# Reshaping a Nanobody Interface on the Ribonuclease P Protein Component

The target is the ribonuclease P protein component from an Anaerolineae bacterium, and the binder is a nanobody. Residues are numbered sequentially along each chain.

Target sequence: MLDRPLRLRRDADFARVRSLGKQWRHPLLTLAYAPNALDHNRYGFVTTRRLGNAVTRNRAKRLMREIIRLAHSRLQTGLDIVLIARQELIEQPFQIIQAAIHSLLSRAHLWVEGIEPK

Starting nanobody sequence: QVQLVESGGGLVQAGGSLRLSCAASGFTVRNWPMWWYRQAPGKEREWVAAIAPGDGNTWYADSVKGRFTISRDNAKNTVYLQMNSLKPEDTAVYYCNVKIRRYGRPPISYWGQGTQVTVSA

A model of the two together, with the target as the first chain:
Amino acid sequence: MLDRPLRLRRDADFARVRSLGKQWRHPLLTLAYAPNALDHNRYGFVTTRRLGNAVTRNRAKRLMREIIRLAHSRLQTGLDIVLIARQELIEQPFQIIQAAIHSLLSRAHLWVEGIEPK
Amino acid sequence: QVQLVESGGGLVQAGGSLRLSCAASGFTVRNWPMWWYRQAPGKEREWVAAIAPGDGNTWYADSVKGRFTISRDNAKNTVYLQMNSLKPEDTAVYYCNVKIRRYGRPPISYWGQGTQVTVSA
């Protein structure tokens, strides 16, 4: 489970990342990030209402959070990182979503060199 | 050992320009996000600019956007801050910063000693 200081919670912080952040797109989701002024990362997970009911949207958020929790110790520090689910992510198994997130993290150069997952 | 050494500060008139340098050792600047911060007397340290690892995307605080440019010379292992159209409110000590993570350990933040920039009216 991601610790509470590692969660991006305020609407203003999400808006800041969208305003300042560069985006990387994948068929399942989009990654955006921007630097913060902290000594740690914060992670935001976005599911819009059009993706489904609350159960569906909460499942998508839980899967994305767990994938990030497992990757967190291998990522660059000092960043606000937002993952935005697309419709195509819904009903995908964990391993497929993980591969998509890992691909985005690689394309964005967010893995620390030498400790990337295999 | 990780070290950051800032240089290039000085006294300059409003409207003038300065280029700050941050010489890094003990790590490769291309592989880590690098930041510039500043601290004016009596104020909290504030973020100014950042450059991403690898492809070198850049970000700026609103107060300096369009006037300051962060850049990197990977061959010299050095990060720069080009400051144009300087204003008296840019007067501060400028610090460069890197946050280094090793597998299985918390990240460590490293700071240089800073370089003074003074902008006279």

Every verdict on binding below was computed from a modelled interface, as were the structures themselves; nothing was measured.

## CDR2 beside K22 and H109

The first design carried N57→S, a mutation in the CDR2 loop. In the starting nanobody, N57 rested against K22, on one of the target's strands. Introducing N57→S into the binder left its predicted affinity for the target unchanged, so the starting design remained the best so far. The new S57 made only marginal contact with the target's K22. Serine is smaller than asparagine, which probably explains the thinner contact, and the prediction suggests that little depended on it.

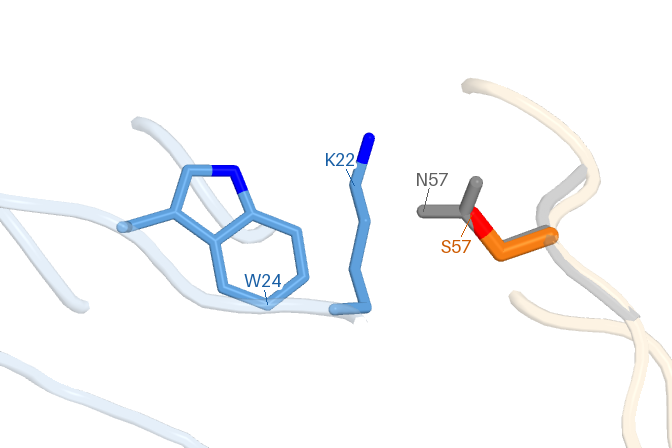
Close-up of N57→S with the old side chain in gray, the new one in orange and the target's K22 and W24 in blue. Only one of the repeated predictions is pictured each time, with dashes for its possible hydrogen bonds; the text follows the consensus of the predictions, so the two can differ.

The second design changed another CDR2 residue, P53→L. P53 had lain against H109, in a loop of the target. Assessed by prediction, the binder with P53→L fell far short of the best design so far, and the mutation was dropped. Yet L53 still touched the target's H109 and also reached its Q76, while the binder's N31 gained a contact with the target's E113. The contacts therefore do not explain the loss. A longer list of neighbours is no guarantee of a better interface.

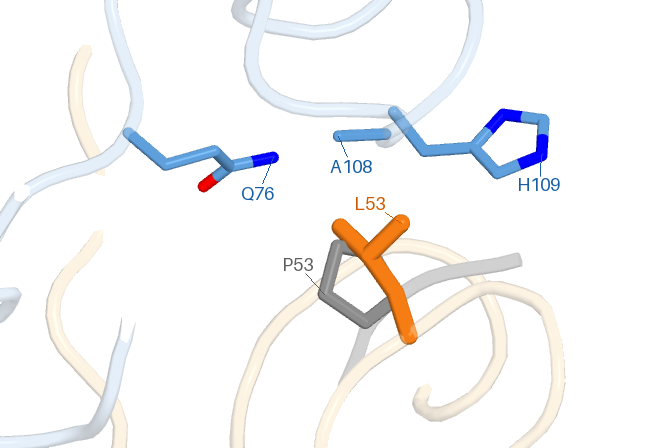
Close-up of P53→L with the target's Q76, A108 and H109.

## CDR3 at R101 and K99

Attention moved to CDR3 with R101→I. The side chain of R101 hydrogen-bonded to the backbone of the target's S73 and L75, and it also lay against S73, R74, V112 and I115. The binder with R101→I was predicted to be a much weaker hit than the best design so far, which stayed as it was. No reliable placement of I101 emerged from the model, so its new contacts cannot be described. The likely reason for the drop is polarity: isoleucine's side chain cannot form the hydrogen bonds that arginine made.

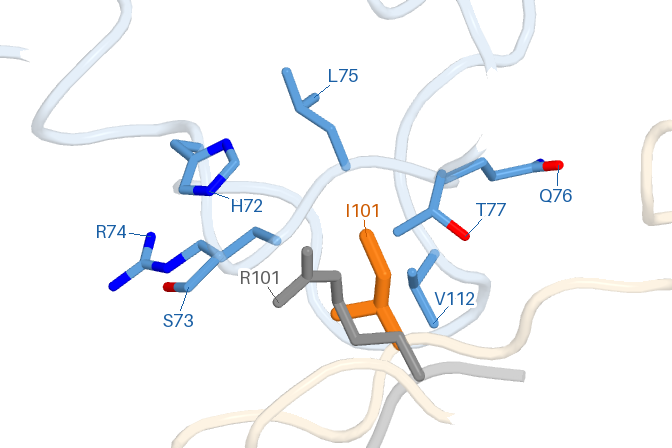
Close-up of R101→I with the target's H72, S73, R74, L75, Q76, T77 and V112.

The next design altered a neighbouring CDR3 residue, K99→N. K99 had lain along T77 and G78 in the target. Once K99→N was in the sequence, affinity was predicted to be much lower, and the mutation was not kept. N99 made only slight contact with the target's Q76 and T77, although the binder's N31 picked up a contact with E113. Asparagine is shorter than lysine and uncharged; the loss of reach is a plausible cause.

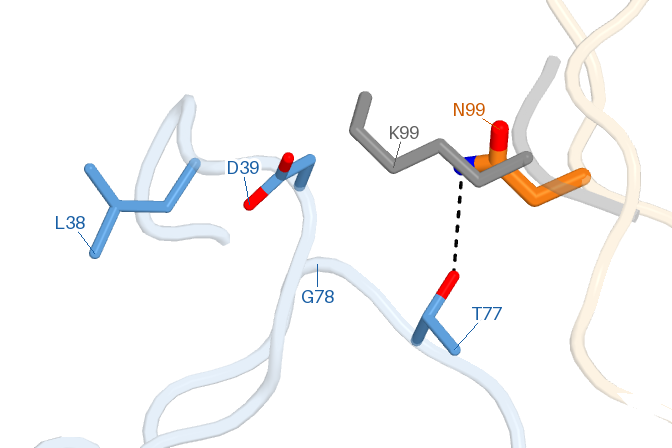
Close-up of K99→N with the target's L38, D39, T77 and G78.

A gentler change at position 101 followed: R101→K, which replaced one positively charged side chain with another. The arginine's contacts were those already described, centred on the backbone of the target's S73 and L75. Introducing R101→K into the binder decreased its predicted affinity for the target, though less severely than isoleucine had, and the starting design was still the best so far. K101 hydrogen-bonded to the backbone of the target's H72 and L75 and touched V112, but no longer lay against S73, R74 or I115. Elsewhere, the binder's W59 lost its contact with the target's L20. Positive charge alone was apparently not enough; arginine's larger, multiply hydrogen-bonding end group probably suits this loop better.

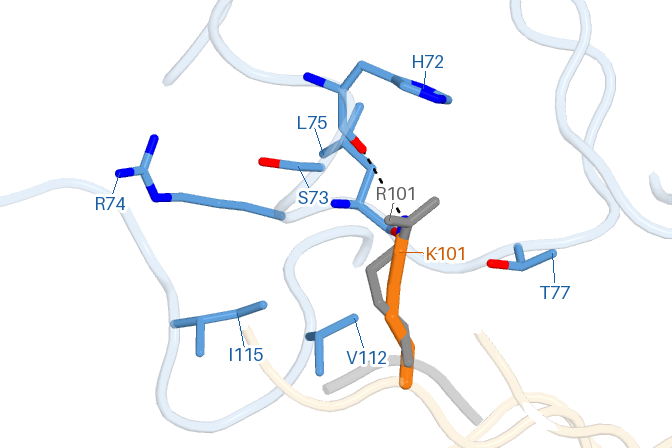
Close-up of R101→K with the target's H72, S73, R74, L75, T77, V112 and I115.

## CDR1 at Q76 and CDR3 at R74

The mutation P33→I lay in CDR1, where P33 rested on the target's Q76. Assessed by prediction, the binder with P33→I outperformed the best design so far and took its place, so I33 was carried forward. The new residue still lay against the target's Q76, added a backbone hydrogen bond to it, and touched L79 on the adjoining strand. The binder's W32 lost its own contact with Q76. Fuller engagement of Q76 is the likeliest source of the gain, though the model cannot separate it from the added nonpolar contact.

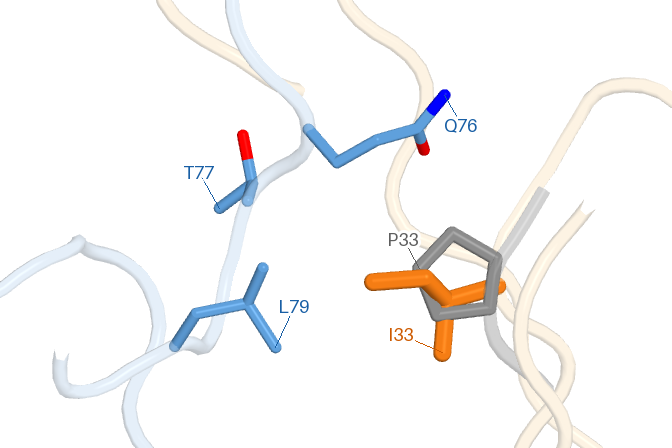
Close-up of P33→I with the target's Q76, T77 and L79.

Next came Y103→L, in CDR3. In the best design so far, Y103 hydrogen-bonded to the target's R74 and lay against both R74 and I115. The binder with Y103→L was predicted to be a stronger hit than the best design so far, and L103 was carried forward alongside I33. L103 kept the contacts with the target's R74 and I115 but gave up the hydrogen bond. That bond evidently counted for little in the prediction, and a compact, wholly nonpolar side chain may simply suit I115 better.

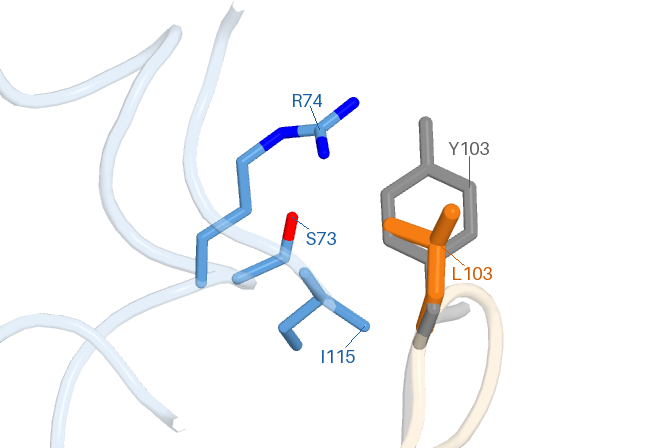
Close-up of Y103→L with the target's S73, R74 and I115.

## CDR2 at P35 and CDR3 at T77

In CDR2, A50→S placed a hydroxyl group where alanine had touched the target's P35. Once A50→S was in the sequence, affinity was predicted to be unchanged, and A50 was retained. S50 held the same contact with P35, and the binder's N31 gained a hydrogen bond to the target's E113. Alanine and serine are both small, which probably accounts for the tolerance here.

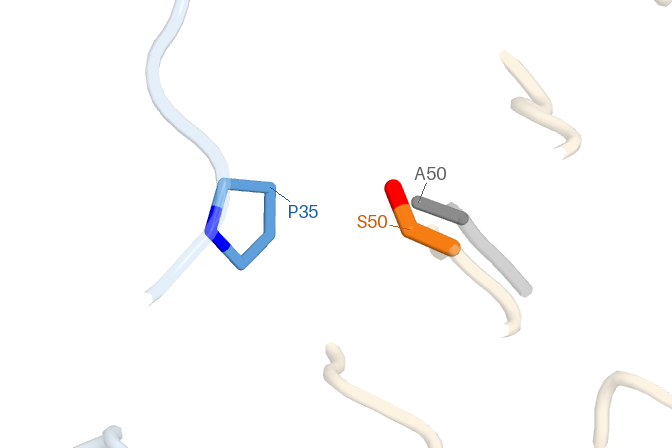
Close-up of A50→S with the target's P35.

The mutation P107→Q fell near the end of CDR3, where P107 touched the target's T77. Introducing P107→Q into the binder sharply decreased its predicted affinity for the target, and P107 stayed. On its own, Q107 looked well connected: it hydrogen-bonded to T77 and to the backbone of D39 while still resting on T77, and the binder's N31 gained a hydrogen bond to E113. Other parts of the binder lost ground, however. I33 lost its backbone hydrogen bond to Q76, K99 its contact with T77, and R101 its hydrogen bond to the backbone of L75. Those losses probably outweighed the new polar contacts.

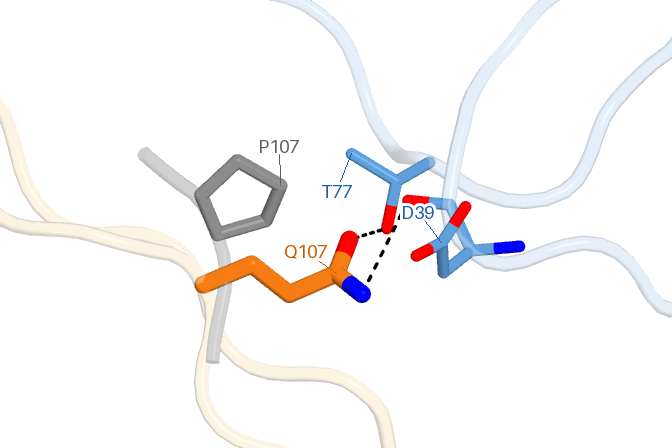
Close-up of P107→Q with the target's D39 and T77.

## CDR3 and CDR2 from I115 to H109

Position 103 was then revisited with L103→D. The leucine lay against the target's R74 and I115. Assessed by prediction, the binder with L103→D underperformed the best design so far, which kept its leucine. D103 made only faint contact with I115, and the binder's R101 lost its contact with V112. An aspartate might have been expected to pair with the positively charged R74, but no such contact appeared. A short, charged side chain is a poor match for nonpolar I115, which is the likely reason for the loss.

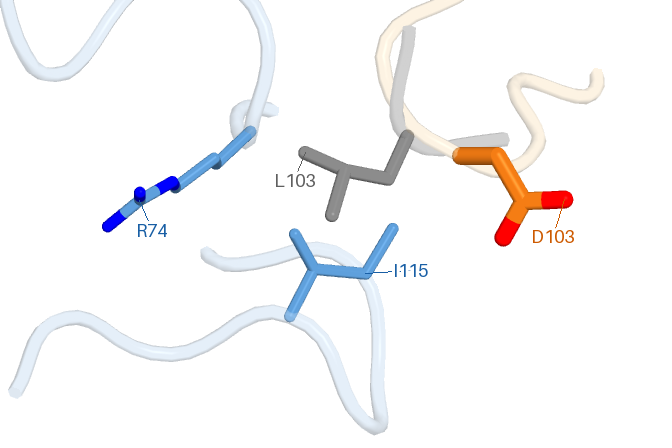
Close-up of L103→D with the target's R74 and I115.

In CDR2, G54→I replaced a glycine that had no steady contact with the target. The binder with G54→I was predicted to be a stronger hit than the best design so far, and I54 joined I33 and L103 in the new best. I54 now lay against the target's H109. Glycine has no side chain to offer, so the gain probably came from the new nonpolar surface beside that histidine.

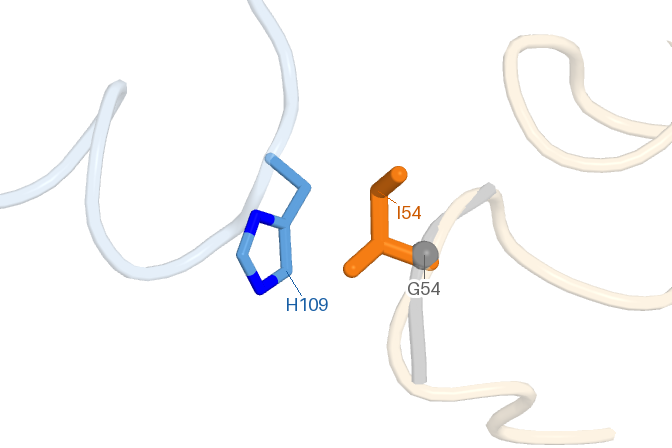
Close-up of G54→I with the target's H109.

A subtler change at position 103, L103→I, exchanged one nonpolar side chain for another of the same size. As before, L103 touched the target's R74 and I115. Once L103→I was in the sequence, affinity was predicted to be unchanged, and the leucine was kept. The contacts nonetheless shifted widely. I103 touched the target's R74, V112, E113 and E116, with a backbone hydrogen bond to E116. The binder's V2, N31 and W32 gained contacts with P117, I115 and Q76 respectively, while P53 lost Q76, D55 lost H109 and R101 lost R74. Gains and losses may have cancelled out.

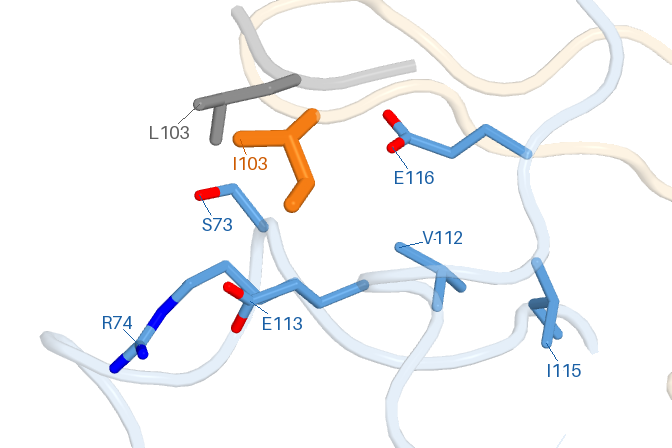
Close-up of L103→I with the target's S73, R74, V112, E113, I115 and E116.

R101 was tested once more, with R101→Y. In the best design so far, the arginine hydrogen-bonded to T77 and to the backbone of S73 and L75, and lay against S73, R74 and V112. Introducing R101→Y into the binder greatly decreased its predicted affinity for the target, so R101 remained. Y101 touched only S73, and the binder's L103 lost both R74 and I115. Tyrosine is large and can hydrogen-bond, but it lacks arginine's charge and its capacity for several hydrogen bonds at once, which probably explains the drop.

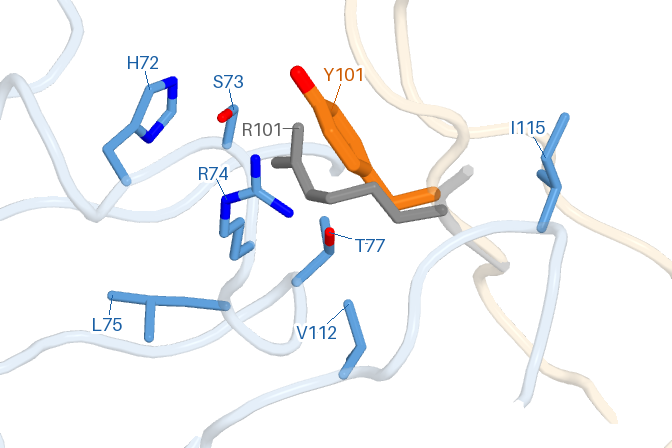
Close-up of R101→Y with the target's H72, S73, R74, L75, T77, V112 and I115.

## CDR1 at E113 and the end of CDR3

In CDR1, N31→R set a positive charge near the target's acidic E113. N31 had already made a backbone hydrogen bond to Q76 and rested on E113. Assessed by prediction, the binder with N31→R performed like the best design so far, and N31 was kept. R31 preserved both interactions and added a salt bridge with E113. The charges were complementary, yet the extra pairing brought no predicted benefit, perhaps because an exposed salt bridge must also pay for giving up water.

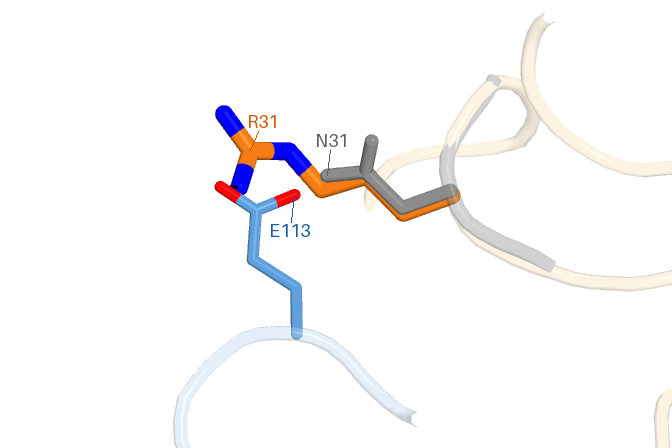
Close-up of N31→R with the target's E113.

The mutation I33→V trimmed the isoleucine gained earlier, which touched the target's Q76 and L79 and made a backbone hydrogen bond to Q76. The binder with I33→V was predicted to be a comparable hit to the best design so far, which retained I33. V33 kept the hydrogen bond and the contact with Q76 but lost L79. The smaller nonpolar side chain seemed sufficient, so the contact with L79 was probably not essential.

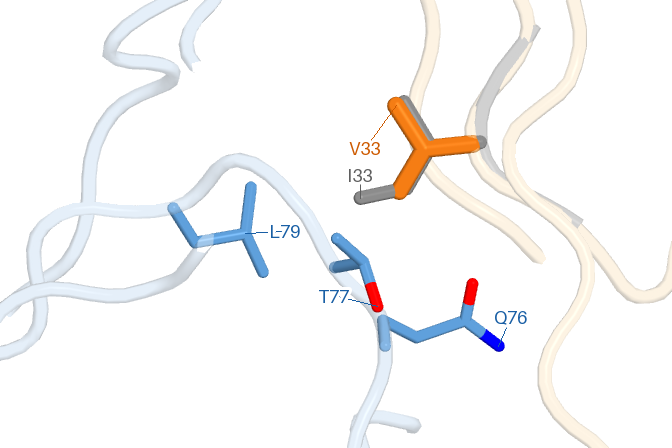
Close-up of I33→V with the target's Q76, T77 and L79.

Finally, S109→V changed a CDR3 residue that had only grazed the target's D39. Once S109→V was in the sequence, affinity was predicted to be unchanged, and S109 stayed. V109 sat more firmly against D39, but the binder's R101 lost its contact with V112. A nonpolar side chain has little to offer an acidic one, which may be why the closer contact earned nothing.

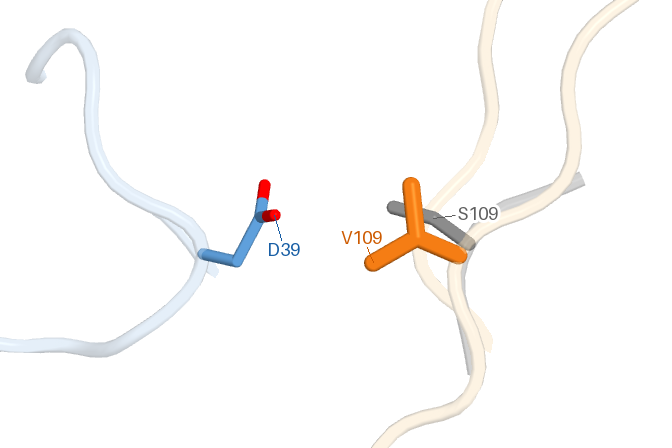
Close-up of S109→V with the target's D39.

The overall best design therefore combined P33→I, Y103→L and G54→I, and it was predicted to bind far better than the starting nanobody.

Final nanobody sequence: QVQLVESGGGLVQAGGSLRLSCAASGFTVRNWIMWWYRQAPGKEREWVAAIAPIDGNTWYADSVKGRFTISRDNAKNTVYLQMNSLKPEDTAVYYCNVKIRRLGRPPISYWGQGTQVTVSA

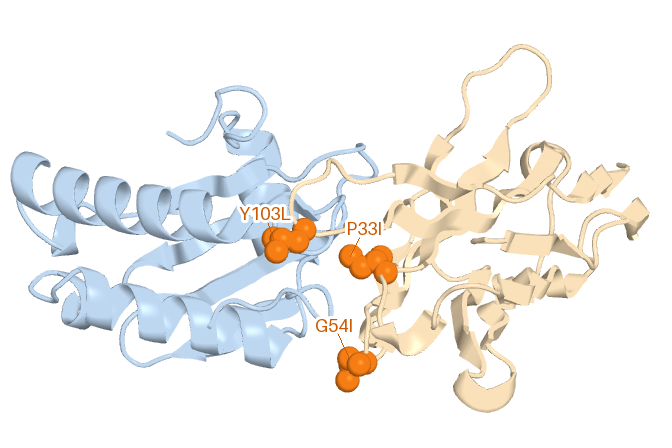
The whole final complex, with the target in pale blue, the binder in pale orange and the side chains that differ from the start shown as orange spheres.

## What this target wants from a binder

The predictions favor building around R101. Its side chain served the target's loop from S73 to T77, and isoleucine, lysine and tyrosine all fared worse, lysine least badly. This position appears to need arginine's charge and its several hydrogen bonds together. Nearby, K99 is best left as a long side chain reaching T77 and G78, although asparagine was the only alternative tried.

Three positions favor nonpolar side chains. At 33, isoleucine improved on proline and valine matched isoleucine; both made a backbone hydrogen bond to the target's Q76. At 103, leucine improved on tyrosine and isoleucine equalled leucine, while aspartate did worse, so an acidic group is best avoided beside I115. At 54, isoleucine beside H109 improved on glycine, though no other side chain was tested there.

Prolines 53 and 107 are best kept. Leucine at 53 and glutamine at 107 were both predicted to be much worse despite gaining contacts of their own, and at 53 the reason remains unclear.

Other positions looked tolerant. Serine served as well as alanine at 50 and as well as asparagine at 57, while arginine at 31 and valine at 109 brought no gain. Effort there seems less likely to pay. The binder's W35, W47 and W59 all lay against the target's P35 in the final model, which suggests that this patch welcomes aromatic side chains, but none of the three was varied, so their importance remains untested.

The broader lesson is to judge a mutation by the whole interface. Here, new contacts came with better, equal and much worse predictions alike, and what the rest of the binder kept or lost often mattered as much as what the new side chain touched.